The target is a ClpX-type ZB domain-containing protein from Aurantimonadaceae.

Target sequence: MSDNPDWRVHLGRHWAEQFQGSPFSFAVGDGWADLLRTVFRRVDAVLDDDERGFFAWSDIKEKFGAVRMTHNGSDHVDAIVDWAEEASKRICDRCGREGRMHTDGGWCRVRCDVCVGL

Starting minibinder sequence: YSRAEIKQLLQKTYAAAKQYGVDVVRSMRFARNLLDENEGKGVSADEIFEMTVAFIKKLKAAQQ

Here is the predicted structure of the unmutated complex.
């Protein structure tokens, strides 16, 4: 999954219900593909039938080095998003391996020791 | 803006987009982007919603 250059299209199609069938852009690095897949799977497990009819993500992007995911859903989804934000701070946004926050040049990003040099 | 304000705005936006028959995700993203653009400028969430409804009406007009 993380090595597939089309993972954004794949996730958008596979989890289309969580986007109400709308095209969606994931403004995050390739290293967070598996993190997003985990989020969508966990959200799918907590949405009841009524919530499925109206749930949608509004925005998924990187802010201050961590993932930011906003939605119109319940507190159960908020808990998953909070977990994902914290998890993203330890996942290299380029390759998906364990990383840490870097603030070089005033820009925040999470990189492993290998990807920080690139 | 607080988590509660953001969520209320997105839920109201979803409802408005459904009422007008336009794309709910585009509408919610527009509202979220307006919050980011107006952070710290004294613009209320209600004002953001009014601007979002104007966008929704433009989306509806473009479908015709």
């Amino acid at each position: 999954m993380s090595d597939n250059p089309d993972w954004r299209v794949h996730l958008g199609r596979h989890w289309a219900e969580q986007f109400q069938g709308s095209p969606f852009s994931f403004a995050v690095g390739d290293g967070w593909a598996d993190l997003l897949r985990t989020v969508f799977r966990r959200v799918d497990a907590v949405l009841d039938d009524d919530e499925r009819g109206f749930f949608a993500w509004s925005d998924i992007k990187e802010k201050f080095g961590a993932v930011r995911m906003t939605h119109n859903g319940s507190d159960h989804v908020d808990a998953i998003v909070d977990w994902a934000e914290e998890a993203s701070k330890r996942i290299c946004d380029r390759c998906g391996r364990e990383g840490r926050m870097h603030t070089d040049g005033g820009w925040c990003r999470v990189r492993c020791d290998v990807c920080v040099g690139l | 803006y607080s988590r509660a304000e953001i969520k209320q705005l997105l839920q109201k936006t979803y409802a408005a987009a459904k009422q007008y028959g336009v794309d709910v995700v585009r509408s919610m993203r527009f509202a979220r982007n307006l919050l980011d653009e107006n952070e710290g400028k004294g613009v209320s969430a209600d004002e953001i919603f009014e601007m979002t409804v104007a966008f929704i009406k433009k989306l509806k007009a473009a479908q015709q």

All structures and effects on binding described here come from computation, and none has been measured.

## Design 1: R3E

The substitution R3E, in the binder's first helix, scores below the starting design, which remains the running best. R3 lies against the target's D78 and forms a salt bridge with D82. Glutamate would face these acidic residues with a negative charge of its own, so attraction probably turns into repulsion. The variant has no reliably predicted placement on the target, leaving its contacts unknown.

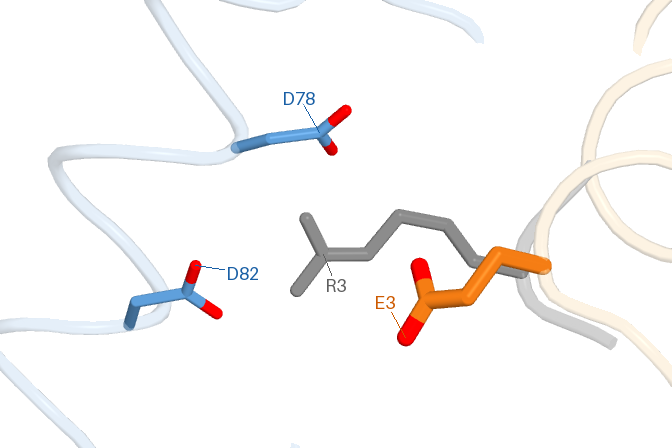
R3E overlaid on the earlier design's pose near target D78 and D82, with the old side chain gray, the new one orange and target residues blue. Each close-up shows one of several predicted models, with close polar atoms joined by dashes; the discussion ignores those that don't recur across predictions.

## Design 2: D36L

With D36L in the second helix, the design scores below the running best, and D36 stays. The aspartate makes salt bridges with the target's K61 and R68. Leucine can neither pair with a charge nor hydrogen-bond through its side chain, which probably suits this basic patch poorly. The modelled complex is too uncertain to show where the leucine would lie.

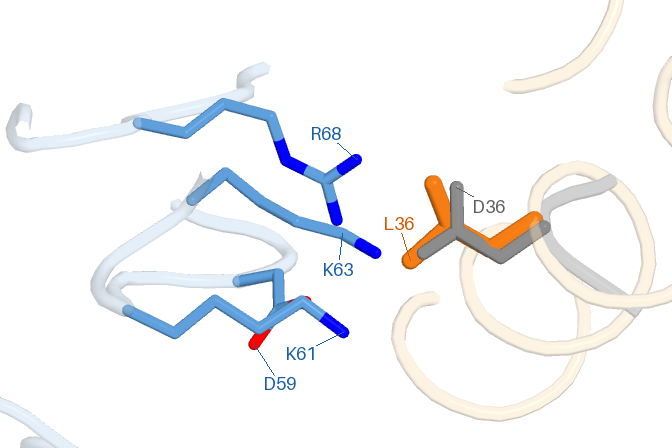
D36L overlaid on the earlier design's pose, with target D59, K61, K63 and R68.

## Design 3: L10A and M28I

Together, L10A and M28I score below the running best, and neither is kept. L10, in the first helix, rests on the target's S58, H71 and N72, while M28, in the second, covers A56, S58 and N72. Alanine removes most of leucine's bulk, and isoleucine replaces a flexible chain with a shorter, branched one. Either could loosen this shared packing, but no dependable binding arrangement emerges and their effects cannot be separated.

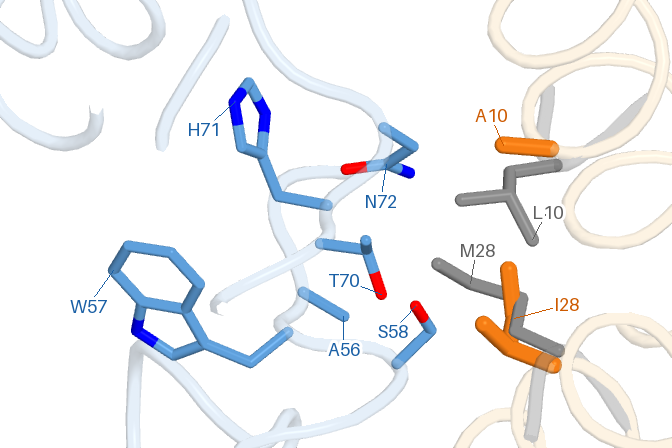
L10A and M28I overlaid on the earlier design's pose, with target A56, S58, H71 and N72.

## Design 4: R32N

R32N, in the second helix, scores above the running best and takes its place. The arginine touches the target's T70 but also brings a positive charge close to R68. The smaller, neutral asparagine hydrogen-bonds to the target's S58 and T70 and sits against S58. Elsewhere, binder V25 gains contact with target Q20. Relief of the repulsion between arginines is a likely reason for the gain, though this comparison cannot separate it from the new contacts.

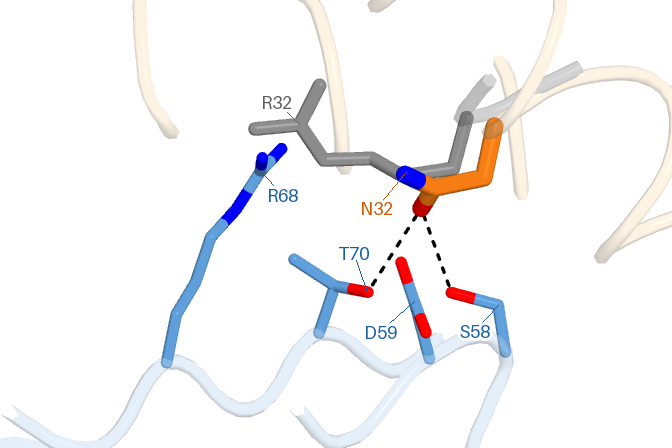
R32N with target S58, D59, R68 and T70.

## Design 5: Q11R

Introducing Q11R in the first helix gives a design that scores above the running best, and it is carried forward alongside R32N. Glutamine lies against the target's N72 and hydrogen-bonds to its backbone. Arginine bonds to the backbone of both N72 and G73, and binder R3 adds a salt bridge with target D78. A long side chain ending in several hydrogen-bond donors appears well matched to the backbone oxygens of this loop.

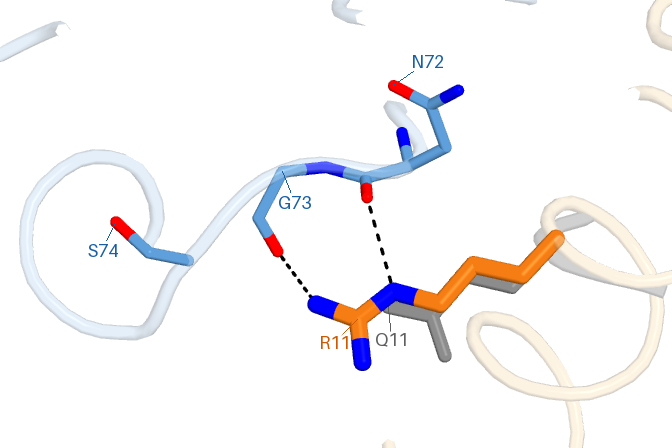
Q11R beside target N72, G73 and S74.

## Design 6: D36Q

The D36Q design scores below the running best and is set aside. At this stage, D36 forms a salt bridge with the target's K61 while lying near the like-charged D59. Glutamine removes that repulsion but offers K61 only a neutral hydrogen bond. Nearby, binder N32 loses its bond to target S58 and settles against T70. As with leucine, the result suggests that a negative charge here is worth more than it costs.

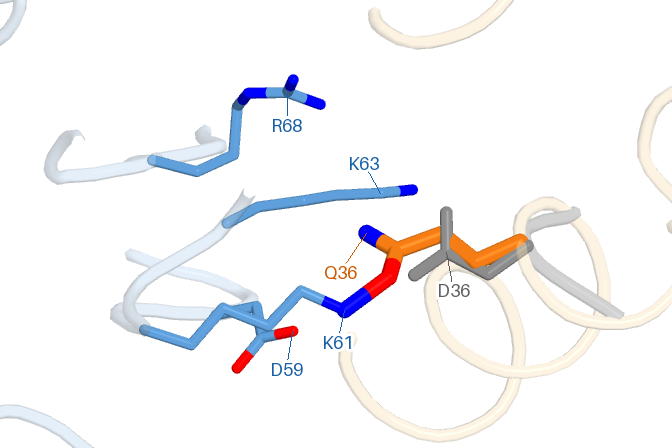
D36Q among target D59, K61, K63 and R68.

## Design 7: R11S

R11S scores below the running best, so arginine is retained. Where R11 hydrogen-bonds to the backbone of the target's N72 and G73, serine only grazes N72. Its hydroxyl can donate a hydrogen bond, but the side chain seems too short to deliver it to the loop.

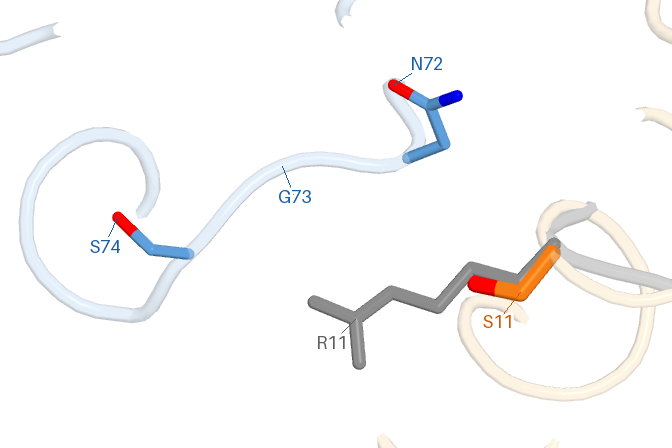
R11S next to target N72, G73 and S74.

## Design 8: L10F, Y14F and D36E

The combination of L10F, Y14F and D36E scores above the running best, and all three substitutions go forward. In the first helix, L10 now touches the target's S58 and H71, whereas the broader phenylalanine also covers T70 and N72. One turn along, Y14F gives up the tyrosine's hydrogen bond to the backbone of target G53, keeps its packing against Q20 and F54, and adds A56. E36, like the aspartate before it, pairs with target K61 and remains near D59.

Binder N32 exchanges its bonds to target S58 and T70 for one to D59, and binder V24 draws away from target Q20. Wider aromatic packing is a plausible source of the improvement, but no single substitution can be credited.

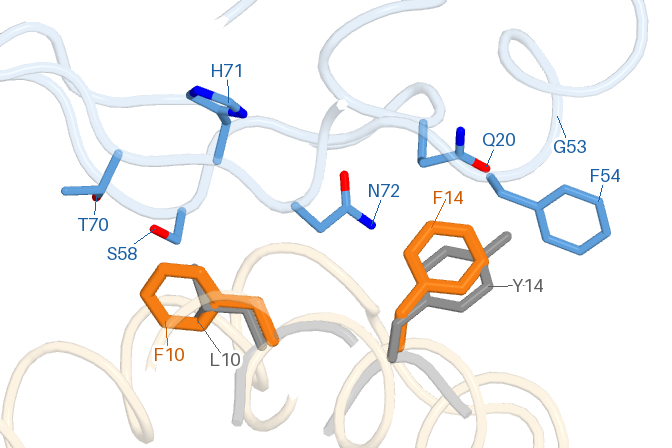
L10F and Y14F with target Q20, G53, F54, S58, T70, H71 and N72.

## Design 9: V53K

With V53K, in the third helix, the design scores about level with the running best, which keeps its valine. Neither side chain makes lasting contact with the target. The added positive charge has no partner there, which probably explains why it matters so little.

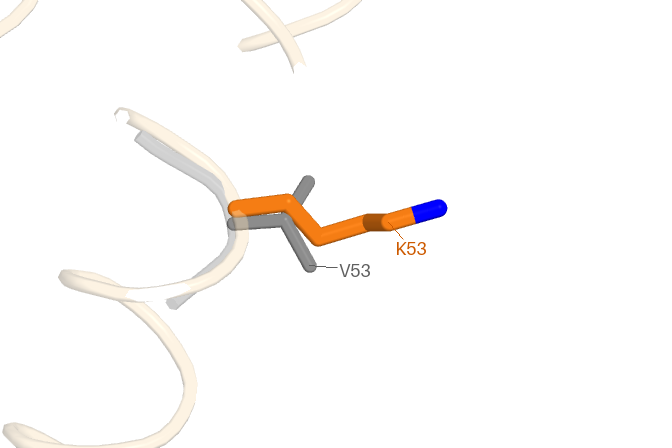
V53K, with no target residue close enough to be drawn.

## Design 10: K7S, R11S and E36D

Combining K7S, R11S and E36D yields a design that scores far below the running best, and all three are dropped. K7, in the first helix, forms a salt bridge with the target's D78 and hydrogen-bonds to the backbone of G73, while R11 bonds to the backbone of N72 and G73. Serines at both positions remove the charge and reach behind these contacts. E36D keeps the charge that pairs with target K61 and restores a residue present in earlier running bests.

The prediction gives this variant no trustworthy position on the target. R11S is unfavorable alone and K7S may compound the loss, but each substitution's share is unknown.

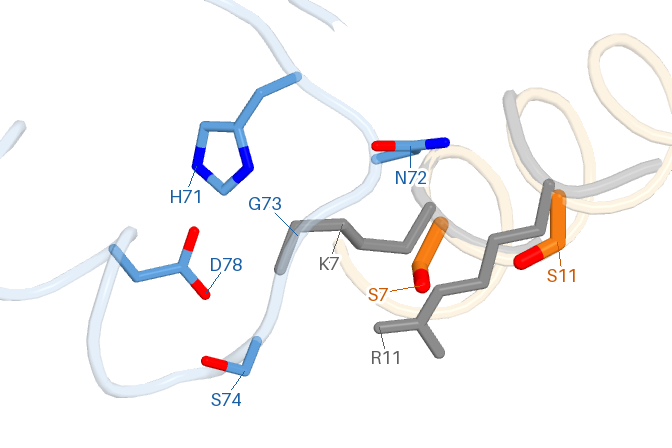
K7S and R11S overlaid on the earlier design's pose, with target N72, G73 and D78.

## Design 11: R3E

Made on the current running best, R3E scores far below it and is discarded. R3 here lies against the target's D78 and forms salt bridges with both D78 and D82. The glutamate holds no stable contact with the target, and binder R29 also loses its hydrogen bond to the backbone of target S58. The same reversal is thus unfavorable in two backgrounds, supporting the inference that this acidic patch selects for positive charge.

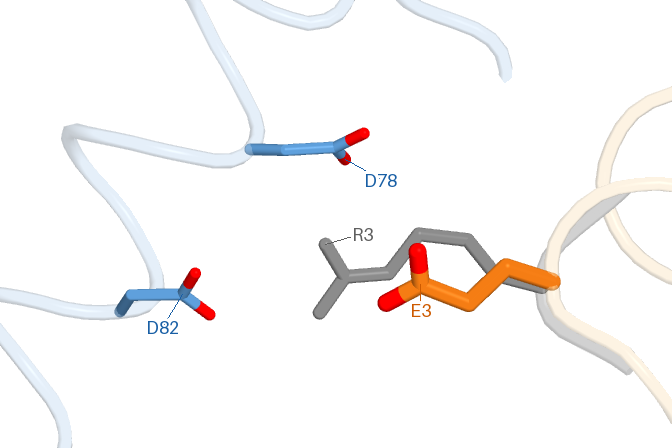
R3E with target D78 and D82.

## Design 12: N32G

N32G scores roughly even with the running best, and asparagine stays. N32 hydrogen-bonds to the target's D59, whereas glycine makes no persistent contact; meanwhile, binder V24 regains contact with target Q20. Since the side chain can go at little net cost, the earlier gain from R32N may owe more to removing arginine than to adding hydrogen bonds.

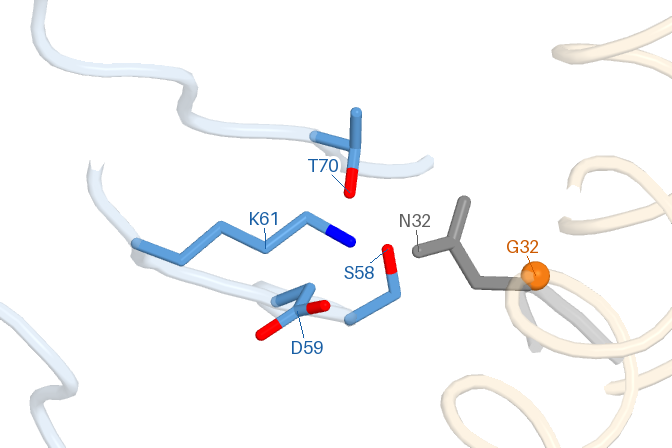
N32G near target S58, D59, K61 and T70.

## Design 13: Y1N and D46E

The pair Y1N and D46E scores above the running best and replaces it. Position 1 is at the binder's N terminus and position 46 is in its third helix, and neither has consistent contact with the target before or after. The only interface change is that binder K7 now packs against target G73. The contacts do not explain the gain, and it cannot be assigned to either substitution.

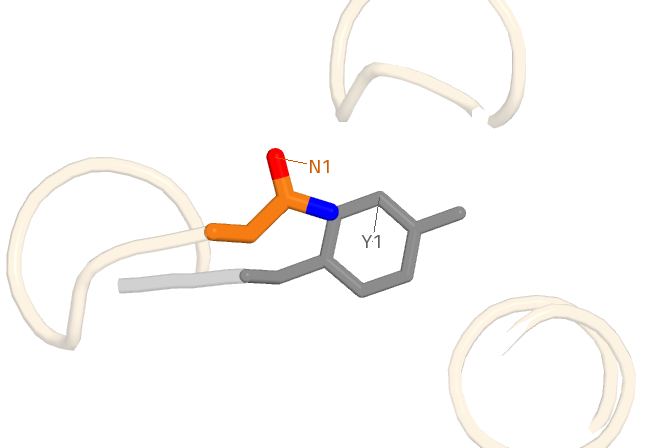
Y1N, with no target residue near enough to be shown.

## Design 14: R11E

Substituting R11E produces a design that scores far below the running best, and R11 is kept. The arginine's hydrogen bonds to the backbone of the target's N72 and G73 give way to a glancing contact with N72. Binder N32 also loses its bond to target D59. Glutamate has reasonable length, but its carboxylate cannot donate hydrogen bonds to backbone oxygens. Taken with glutamine and serine, it suggests that this position needs both reach and donors.

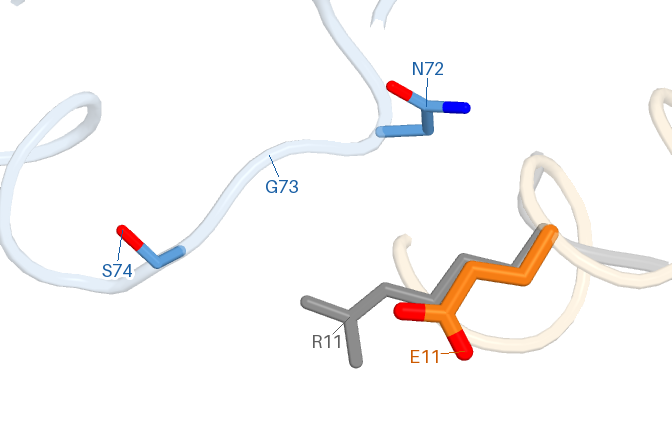
R11E alongside target N72, G73 and S74.

## Design 15: E36L and E39P

E36L and E39P together score far below the running best, and neither is adopted. Leucine removes the charge with which E36 pairs with the target's K61. E39, in the loop after the second helix, only brushes target K63, but proline there could constrain the binder's backbone. The complex is not predicted well enough to read new contacts. The loss agrees with the earlier D36L result, although proline may contribute as well.

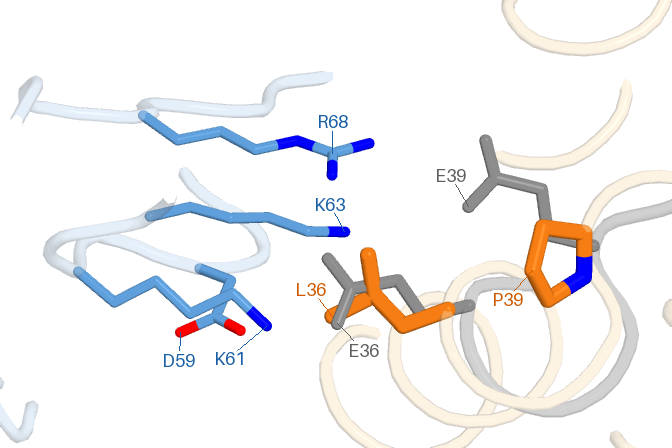
E36L and E39P overlaid on the earlier design's pose, with target D59, K61, K63 and R68.

## Design 16: V24Y

V24Y, early in the second helix, scores far below the running best and is not kept. Valine makes only light contact with the target's Q20 and A56. Tyrosine packs against Q20, while binder K7 loses its contact with target N72. These changes hardly account for so large a drop; one possibility is that the bulky ring disturbs how the binder's helices sit on the target.

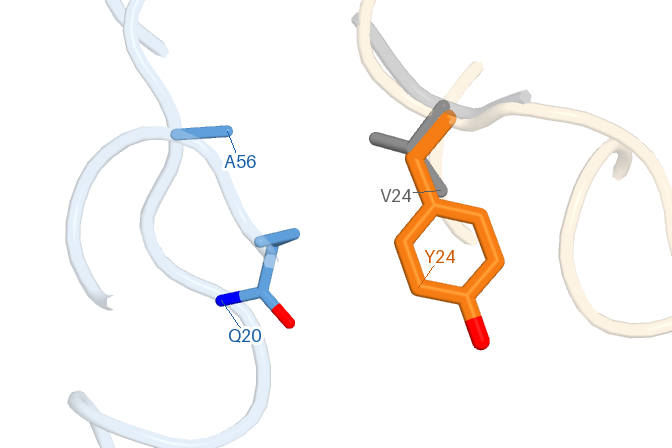
V24Y with target Q20 and A56.

## The final design

The best design overall is design 13, which carries Y1N, L10F, Q11R, Y14F, R32N, D36E and D46E. It scores far above the starting design, and its interface is predicted with confidence.

Final sequence: NSRAEIKQLFRKTFAAAKQYGVDVVRSMRFANNLLEENEGKGVSAEEIFEMTVAFIKKLKAAQQ

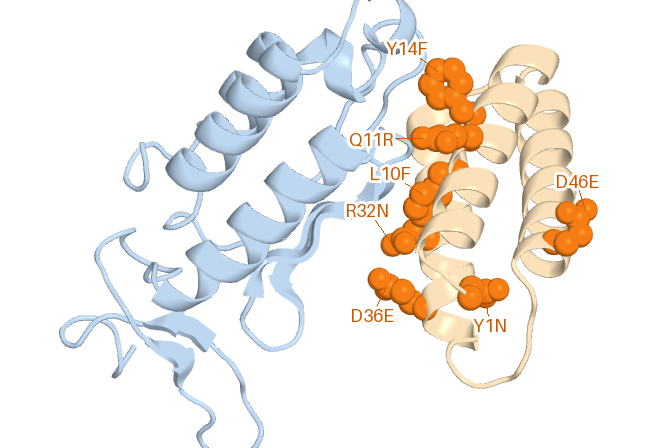
The whole final complex, with the target pale blue, the binder pale orange and side chains that differ from the start as orange spheres.

## What the target asks of a binder

The predictions favor long, positively charged side chains along the binder's first helix. R3 pairs with the target's D78 and D82, K7 with D75 and D78, and R11 donates hydrogen bonds to the backbone of N72 and G73. The evidence is most direct at positions 3 and 11, since K7 is changed only in combination.

In the middle of the interface, the favored design uses hydrophobic packing. Binder F10 covers the target's S58 and T70 to N72, F14 meets Q20, F54 and A56, and M28 lies over A56, S58 and N72, though none is tested alone. Binder V25 rests on target F19, S22 and F24, flanked by polar contacts from binder D23 to target S22 and from binder R29 to target S58 and D59; these positions are never varied.

Further along the second helix, the predictions favor a small, neutral residue at binder position 32 and an acidic one at 36, facing the target's K61. The choices to avoid, as expected to weaken binding, are glutamate at binder position 3 or 11, serine at 11, arginine at 32, an uncharged residue at 36 and a bulky tyrosine at 24.